# Refining a Nanobody Against a Clp R Domain-Containing Protein

The target is a Clp R domain-containing protein from the Terrabacteria group.

Target sequence, possibly a single domain of the protein: MQEARTSPRMKRVLERAAEIGWVHTGEPFVGTENVLRALVEDQDGIAASVLRELGVTHRIAERLDQIMSSTSYRTPSRTLHVTPPDE

Starting nanobody, numbered sequentially along its chain: QVQLQESGGGLVQAGGSLRLSCTTSGFTSGRRSVSWFRQAPGEEREFVGAILWSRGSIYYADSVKGRFTISRDNAKNTFYLQMNSLKTEDTAVYYCAALYYDSETLTFYTYWGQGTQVTVSS

Here is the predicted structure of the unmutated complex.
């Protein structure tokens, strides 16, 4: 079995996406909304370049920030019952 | 064998200050984001603030902005939470947590300290 290779840029994007989600939710979950937000801010990446060509970069970032900052994004379906390790 | 250890908690009067420390060990790189959370009895865990690796940014919850400051000492592998102008509402167990990305497995891990009690009396 051969594993897919991941570019250094993609690894940075995934790390950034996790940080973005973590700030909003307190969990190390990476959702597609977090990845898209990270891709949009990765200005030298091909994905961001295409979105800029299409003229949608700022609209995407603004809308994602609105959604991730909303109460419904962080509450009932995302209520956290995290018990810190105490062993 | 990543470990995080909080210290510096205690009892303080309202208006006072405390500095919490989070000493990290077992990380093989400096690529780590560290966050402070707190939890009072019967309440959900609350984000306090974070220092994020990828952007170097520092973020704070609105409830602590202007009163709390996060800093780091790379030589000591230690992160600090300076808490000023403490209020009784700040009473909680404070935890540091680290976010680590394993690029070989594409997996994210969090590591938590044991917590340190902060009690603010009126």
């Amino acid at each position: 079995m051969q594993e897919a290779r991941t570019s250094p840029r993609m690894k940075r994007v995934l790390e950034r996406a996790a940080e973005i989600g973590w700030v909003h939710t307190g969990e190390p979950f990476v959702g597609t909304e977090n990845v898209l937000r990270a891709l949009v801010e990765d200005q030298d990446g091909i994905a961001a370049s295409v979105l800029r060509e299409l003229g949608v970069t700022h609209r995407i970032a603004e809308r994602l920030d609105q959604i991730m900052s909303s109460t419904s994004y962080r509450t009932p379906s995302r209520t956290l019952h995290v018990t810190p390790p105490d062993e | 064998q990543v470990q995080l250890q909080e210290s510096g908690g205690g009892l303080v009067q309202a208006g006072g200050s405390l500095r919490l420390s989070c000493t990290t060990s077992g990380f093989t790189s400096g690529r780590r984001s560290v966050s402070w959370f707190r939890q009072a009895p019967g309440e959900e865990r609350e984000f306090v603030g974070a220092i994020l690796w990828s952007r170097g940014s520092i973020y704070y919850a609105d409830s602590v902005k202007g009163r709390f400051t996060i800093s780091r000492d790379n030589a000591k592998n230690t992160f600090y939470l300076q808490m000023n102008s403490l209020k009784t509402e700040d009473t909680a167990v404070y935890y540091c947590a680290a976010l680590y990305y394993d690029s070989e497995t594409l997996t994210f891990y969090t590591y938590w300290g044991q917590g340190t009690q902060v009690t603010v009396s009126s």

All structures and binding outcomes described here are computational predictions, and none has been measured.

## Candidate 1: A98F

The mutation A98F, in the binder's CDR3 loop, leaves predicted binding essentially unchanged. Ala98 only grazes target Trp22, and the much larger phenylalanine does no more, suggesting that this position is poorly placed to add buried surface. Binder Tyr101 gains a hydrogen bond to target Glu15, without evident benefit. The starting design remains the incumbent, the best so far, from which the next candidate is made.

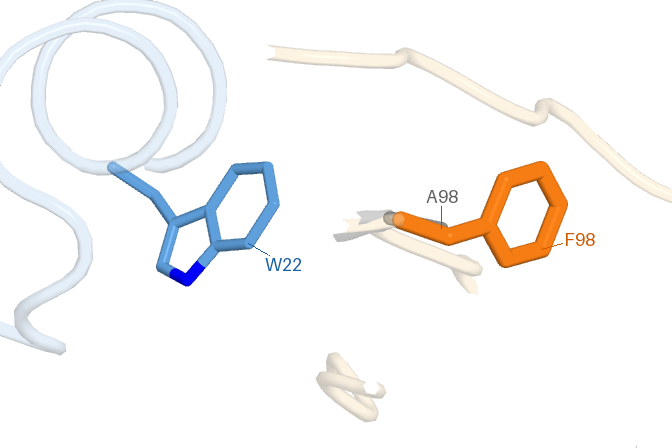
A98F beside target Trp22, with the old binder overlaid on the new pose, the old side chain gray, the new one orange and the target blue. These views use one predicted model apiece and draw its polar contacts as dashes; the text follows the consensus of the predictions, so the two can differ.

## Candidate 2: Y101F

Y101F removes a hydroxyl from CDR3 and is predicted to boost binding. Tyr101 rests against target Glu15, whereas Phe101 also reaches Lys11, a helical turn away. Both target residues have hydrocarbon stems beneath their charged tips, which may suit a wholly nonpolar ring. Elsewhere, binder Arg55 meets target Glu41, and binder Tyr59 hydrogen-bonds to target Arg16. This candidate becomes the incumbent.

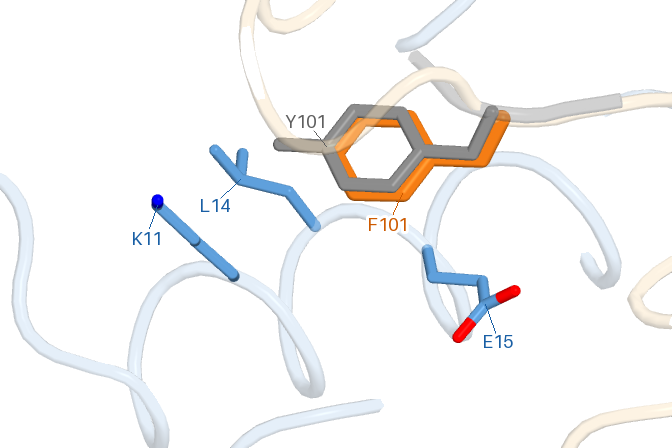
Y101F with target Lys11, Leu14 and Glu15.

## Candidate 3: S33R

S33R, in CDR1, is strongly disfavored by the calculation. Ser33 hydrogen-bonds to target Glu19 while lying against target Trp22. Arginine might seem a natural partner for glutamate, but it yields no reliable model of the complex. A plausible inference is that the space accommodates a short polar group and little more. Ser33 stays.

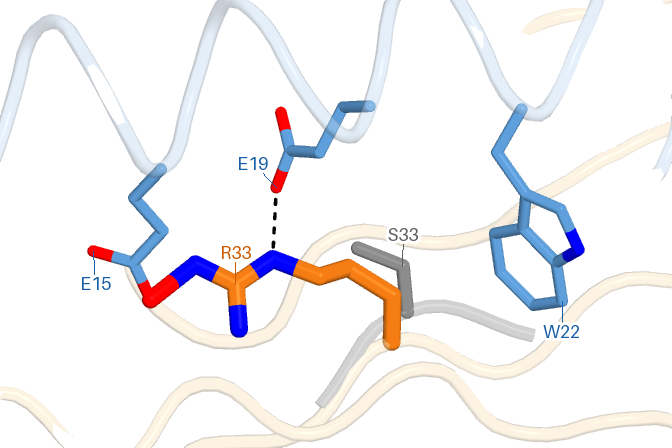
S33R with target Glu15, Glu19 and Trp22.

## Candidate 4: W53K, F101W and S103Q

With W53K in CDR2 and both F101W and S103Q in CDR3, predicted binding is weaker. Lys53 keeps the backbone hydrogen bond to target Glu19 and forms a salt bridge with target Glu15, but binder Arg31 loses its own bridge to Glu15. Trp101 touches target Leu14 and Glu15 instead of Lys11 and Glu15, and Gln103 lacks the backbone hydrogen bond that serine makes to target Lys11. No single mutation can be blamed, and none is kept.

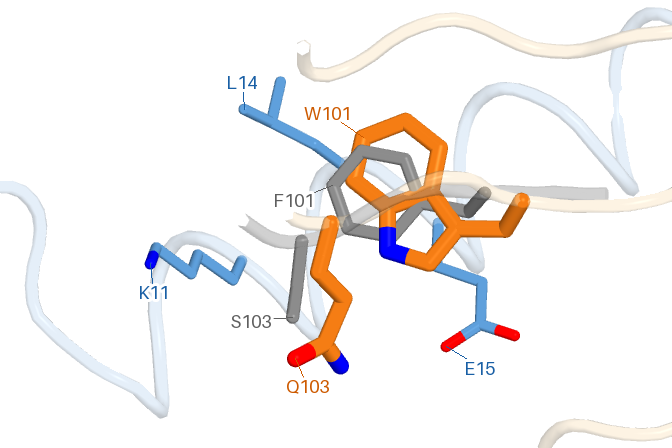
F101W and S103Q with target Lys11, Leu14 and Glu15.

## Candidate 5: W53K, L106Q and T110W

Combining W53K with the CDR3 mutations L106Q and T110W is expected to reduce affinity. Gln106 gives up leucine's contact with target Lys11. Trp110 lies against target Trp22 and Pro28 but lacks threonine's hydrogen bond to Trp22, and the binder shifts on the target. Again Lys53 pairs with target Glu15 as binder Arg31 lets go, so the new salt bridge appears only to replace an old one. The individual effects cannot be separated, and the incumbent stands.

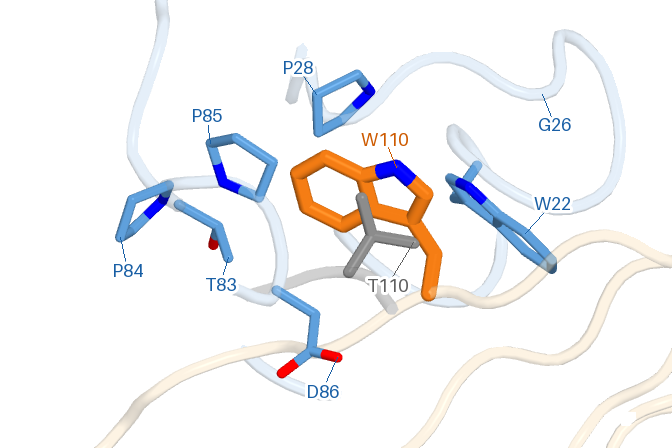
T110W with nearby target residues, including Trp22, Gly26 and Pro28.

## Candidate 6: S103G

S103G is predicted to diminish binding. The backbone hydrogen bond from this CDR3 position to target Lys11 survives, although binder Thr110 loses its hydrogen bond to target Trp22. The local contacts do not explain the result; glycine may make the loop more flexible and costlier to order. The mutation is discarded.

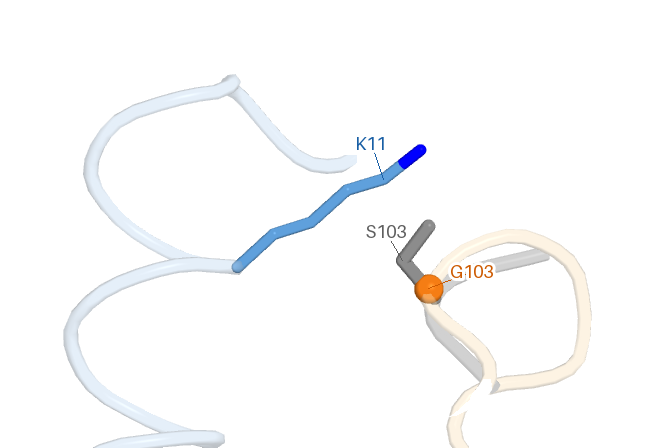
S103G beside target Lys11.

## Candidate 7: L52Y

The calculation disfavors L52Y in CDR2. Tyrosine covers target Glu19 and Val23 just as leucine does, but the surroundings change. Although binder Ala97 gains contact with target Trp22, binder Ser33 loses it, binder Ser35 loses a hydrogen bond to the backbone of target Val23, and framework Phe37 leaves target His24. The larger ring may disturb the neighboring fit. Leu52 is retained.

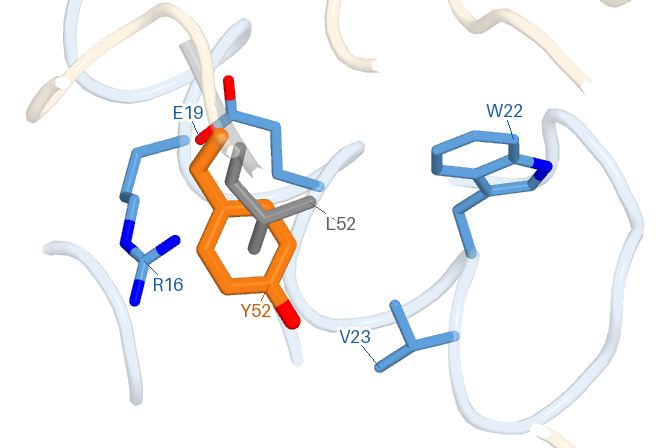
L52Y with target Arg16, Glu19, Trp22 and Val23.

## Candidate 8: A98W, L99R and S103D

Together, the CDR3 mutations A98W, L99R and S103D are predicted to be severely damaging. No dependable bound arrangement emerges. In the incumbent, Ala98 skims target Trp22, Leu99 nestles against target Ala18, Glu19 and Trp22, and the Ser103 backbone bonds to target Lys11. Placing a charge in leucine's niche is a plausible cause, but this candidate does not isolate it. All three are dropped.

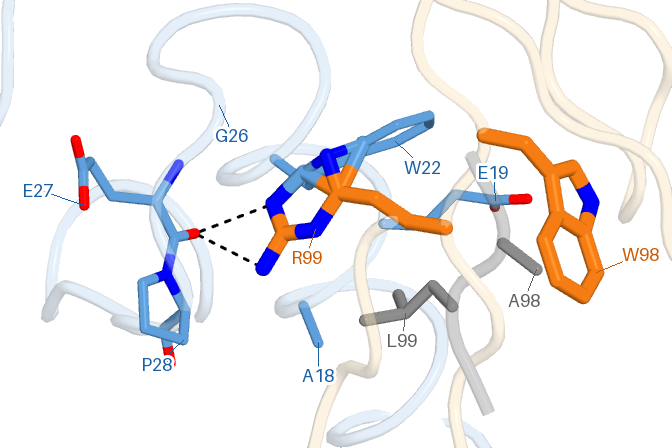
L99R and A98W with target residues including Ala18, Glu19, Trp22 and Pro28.

## Candidate 9: L99I

L99I exchanges leucine for its isomer, and predicted binding is far weaker. The binder can no longer be placed with confidence. Isoleucine is similarly hydrophobic but branches closer to the backbone, so the fit against target Ala18, Glu19 and Trp22 probably depends on leucine's exact shape. A chemically conservative mutation need not be structurally conservative. Leu99 stays.

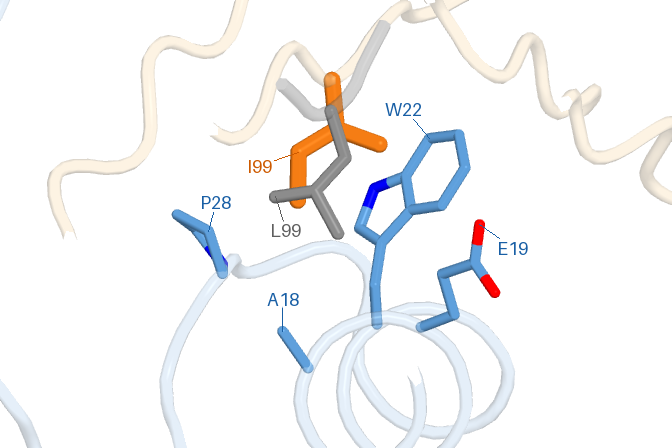
L99I with target Ala18, Glu19, Trp22 and Pro28.

## Candidate 10: S54T

S54T adds a methyl group in CDR2 and is expected to enhance affinity. Ser54 hydrogen-bonds to target Glu19 through both side chain and backbone. Threonine preserves these bonds, extends both kinds to target Arg16, and fits against target Glu15, Arg16 and Glu19. Its methyl probably fills space while orienting the hydroxyl. Binder Ser57 also gains a hydrogen bond to target Arg16, while binder Thr110 loses its bond to target Trp22. S54T joins Y101F in the incumbent.

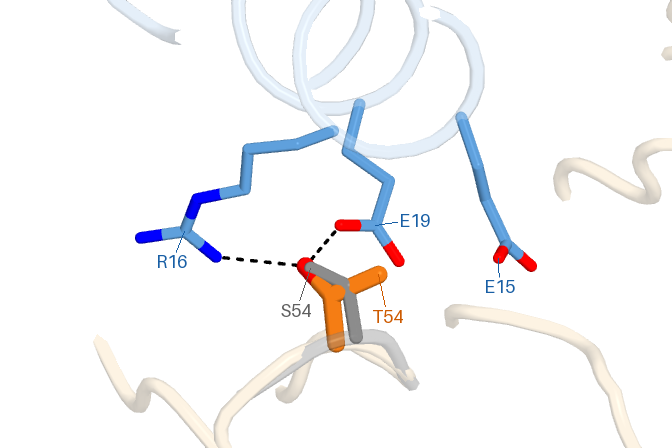
S54T with target Glu15, Arg16 and Glu19.

## Candidate 11: L99K

The CDR3 mutation L99K is predicted to diminish binding sharply. Lysine could in principle pair with target Glu19, yet no credible complex results. Together with the isoleucine result, this suggests that the site beside target Ala18 and Trp22 needs a nonpolar side chain with leucine's particular branching. The incumbent is unchanged.

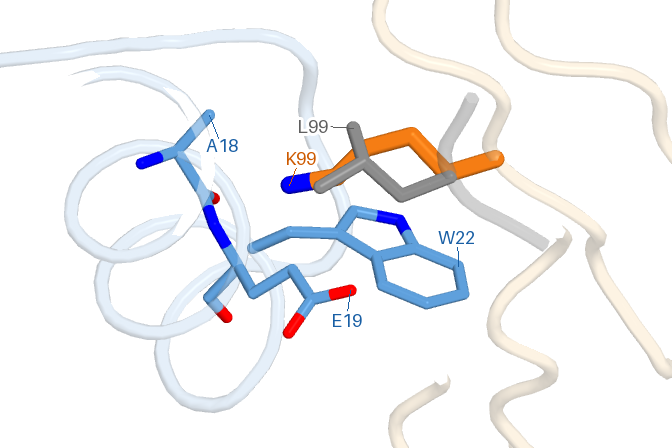
L99K with target Ala18, Glu19 and Trp22.

## Candidate 12: F108Y

F108Y, in CDR3, is predicted to be tolerated, with no clear gain or loss. Phe108 contacts target Leu14, Ala18 and Val30, and tyrosine keeps Ala18 and Val30. The added hydroxyl finds no hydrogen-bonding partner on the target, which may explain why it offers nothing on this nonpolar patch. The mutation is not adopted.

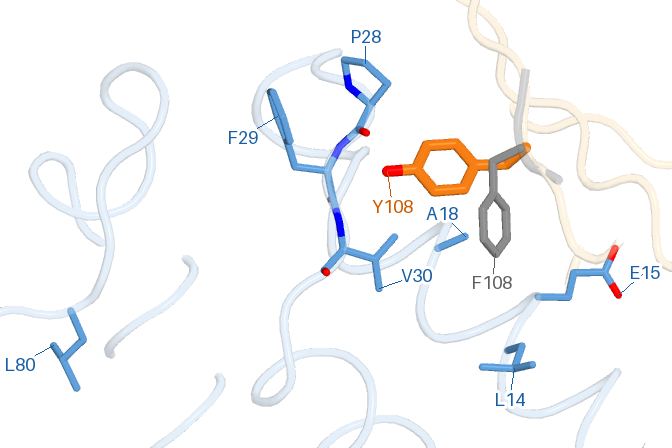
F108Y with target residues including Leu14, Ala18 and Val30.

## Candidate 13: S103L

Predicted binding is stronger with S103L. In the current incumbent, Ser103 hardly reaches target Lys11, whereas leucine lies along both Lys11 and Glu15. As at binder position 101, a nonpolar group seems to profit from covering the stems of charged residues. Nearby in CDR3, Phe101 gains contact with target Ala18, and Leu106 with target Thr6. Leu103 is carried forward.

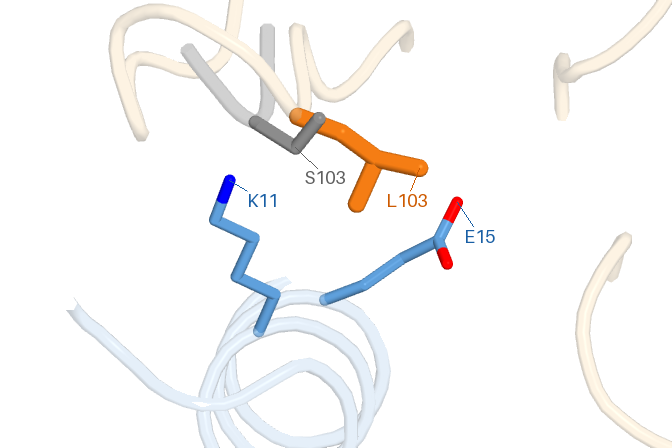
S103L with target Lys11 and Glu15.

## Candidate 14: R55H

R55H, in CDR2, is predicted to be damaging. Arg55 sits near the like charge of target Arg16, an apparent liability, but it also leans on that residue and on target Glu41, whose backbone it hydrogen-bonds. The shorter histidine makes no persistent contact, and binder Thr54 and Ser57 lose their hydrogen bonds to target Arg16. These losses apparently outweigh both any relief of repulsion and a new bond from binder Trp53 to target Glu15. Arg55 is kept.

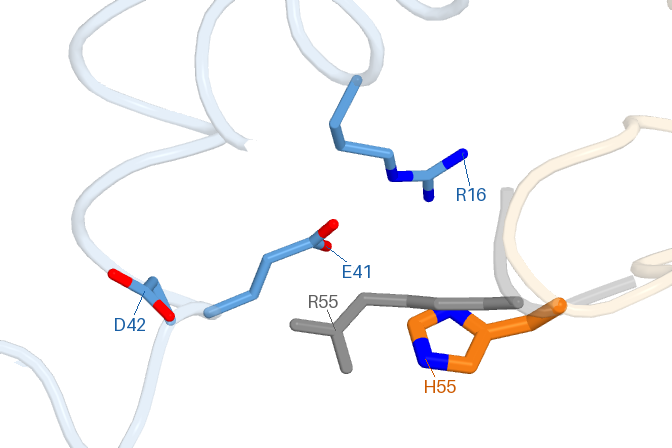
R55H with target Arg16, Glu41 and Asp42.

## Candidate 15: S57D, F108P and T110Q

The combination of S57D in CDR2 with F108P and T110Q in CDR3 is favored by the calculation. Asp57 turns a hydrogen bond with target Arg16 into a salt bridge. Gln110 stays against target Pro28 and hydrogen-bonds to target Trp22, which the incumbent's threonine merely touches. Pro108 retains target Pro28 but gives up phenylalanine's contacts with Ala18, Phe29 and Val30.

Elsewhere, binder Tyr59 reaches target Val23 and binder Leu99 reaches target Pro28, while binder Ser35 and Phe37 lose contacts along target Val23 to Thr25. The polar gains may outweigh the lost surface, but the credit cannot be divided. All three mutations enter the incumbent.

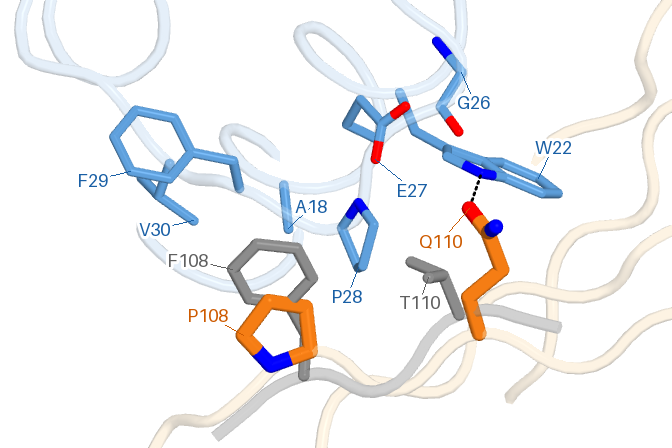
F108P and T110Q with target residues including Ala18, Trp22, Pro28 and Val30.

## Candidate 16: S35Y

S35Y, in CDR1, is expected to reduce affinity greatly. Ser35 touches target Trp22; tyrosine keeps that contact, adds target Val23 and hydrogen-bonds to the backbone of target Glu19. The framework also gains contacts, though binder Ser33 parts from target Trp22. These changes do not readily explain so large a penalty, but the ring may crowd a site suited to a small residue. Ser35 remains.

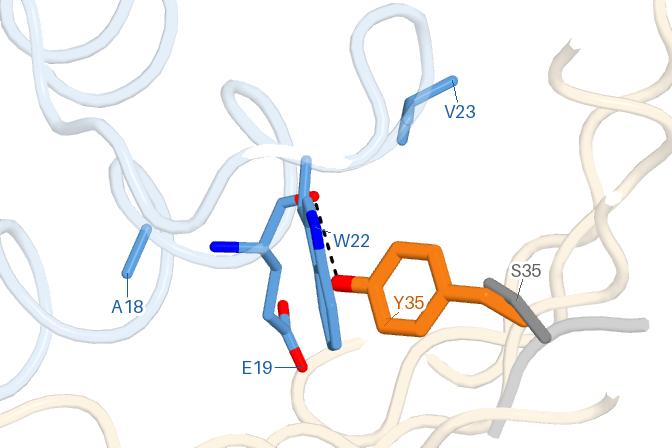
S35Y with target Ala18, Glu19, Trp22 and Val23.

## Candidate 17: L103R

The calculation is indifferent to L103R in CDR3. Arginine still lies against target Lys11 and replaces leucine's nonpolar contact with target Glu15 by a salt bridge. The cost of stripping water from the charges may cancel the benefit of pairing them, leaving two comparable ways to engage this patch. The incumbent keeps Leu103.

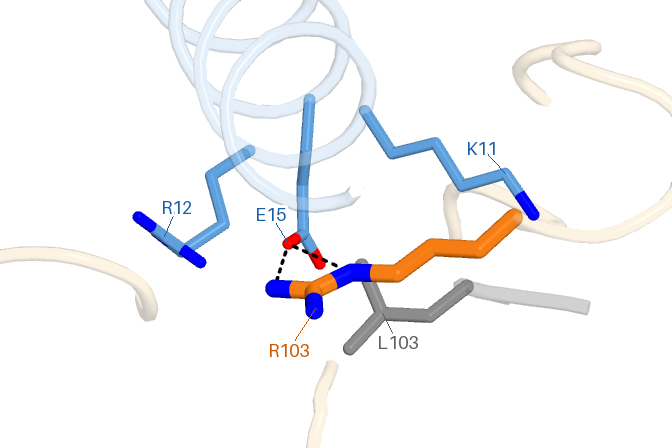
L103R with target Lys11, Arg12 and Glu15.

## Candidate 18: S33M

With S33M in CDR1, predicted binding is much weaker. Methionine touches target Glu19 and Trp22 but cannot supply serine's hydrogen bond to Glu19. A new bond from binder Arg55 to the backbone of target Glu41 does not compensate. Since arginine also fares badly at position 33, the site probably needs small size as well as a hydrogen-bond donor. Ser33 is retained.

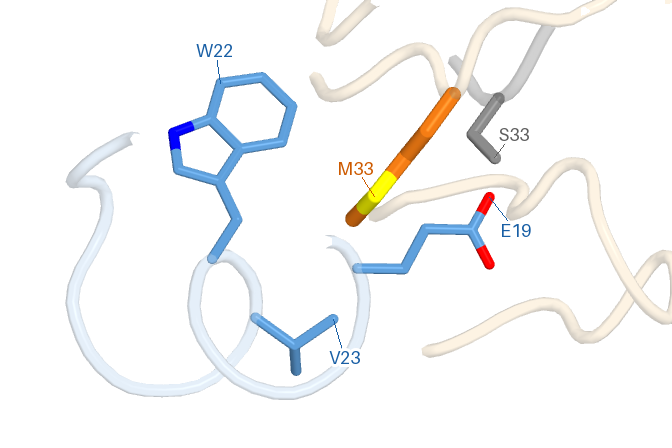
S33M with target Glu19, Trp22 and Val23.

## The resulting design

Candidate 15 is the best design overall, carrying S54T, S57D, Y101F, S103L, F108P and T110Q. Its predicted binding is far stronger than that of the starting nanobody, and its interface is modelled with confidence.

Final sequence: QVQLQESGGGLVQAGGSLRLSCTTSGFTSGRRSVSWFRQAPGEEREFVGAILWTRGDIYYADSVKGRFTISRDNAKNTFYLQMNSLKTEDTAVYYCAALYFDLETLTPYQYWGQGTQVTVSS

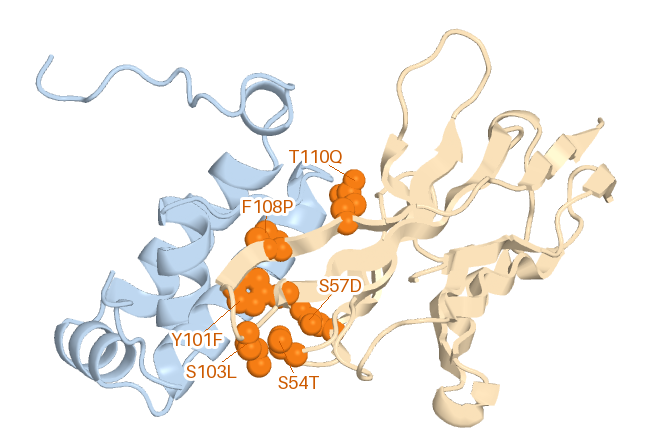
The whole final complex, with the target pale blue, the binder pale orange and side chains that differ from the start as orange spheres.

## What this target asks of a binder

The predictions favor a close fit to the target helix running through Lys11 to Val23. Around target Glu19 and Trp22, they prefer leucine at binder positions 52 and 99 and small serines at 33 and 35.

Near target Arg16, the favored CDR2 is polar: Thr54 bonds to target Arg16 and Glu19, and the long Arg55 reaches target Glu41. Along target Lys11, Leu14 and Glu15, binder Phe101, Leu103 and Leu106 supply nonpolar cover, with arginine an equal alternative at 103, while binder Arg31 pairs with target Glu15. Binder Asp57, Pro108 and Gln110 engage target Arg16, Pro28 and Trp22, respectively, but are supported only as a set.

The calculations argue against added bulk at binder positions 33, 35 and 52, charge or altered branching at 99, histidine at 55 and glycine at 103. They favor preserving the snug center and extending contact around its edges.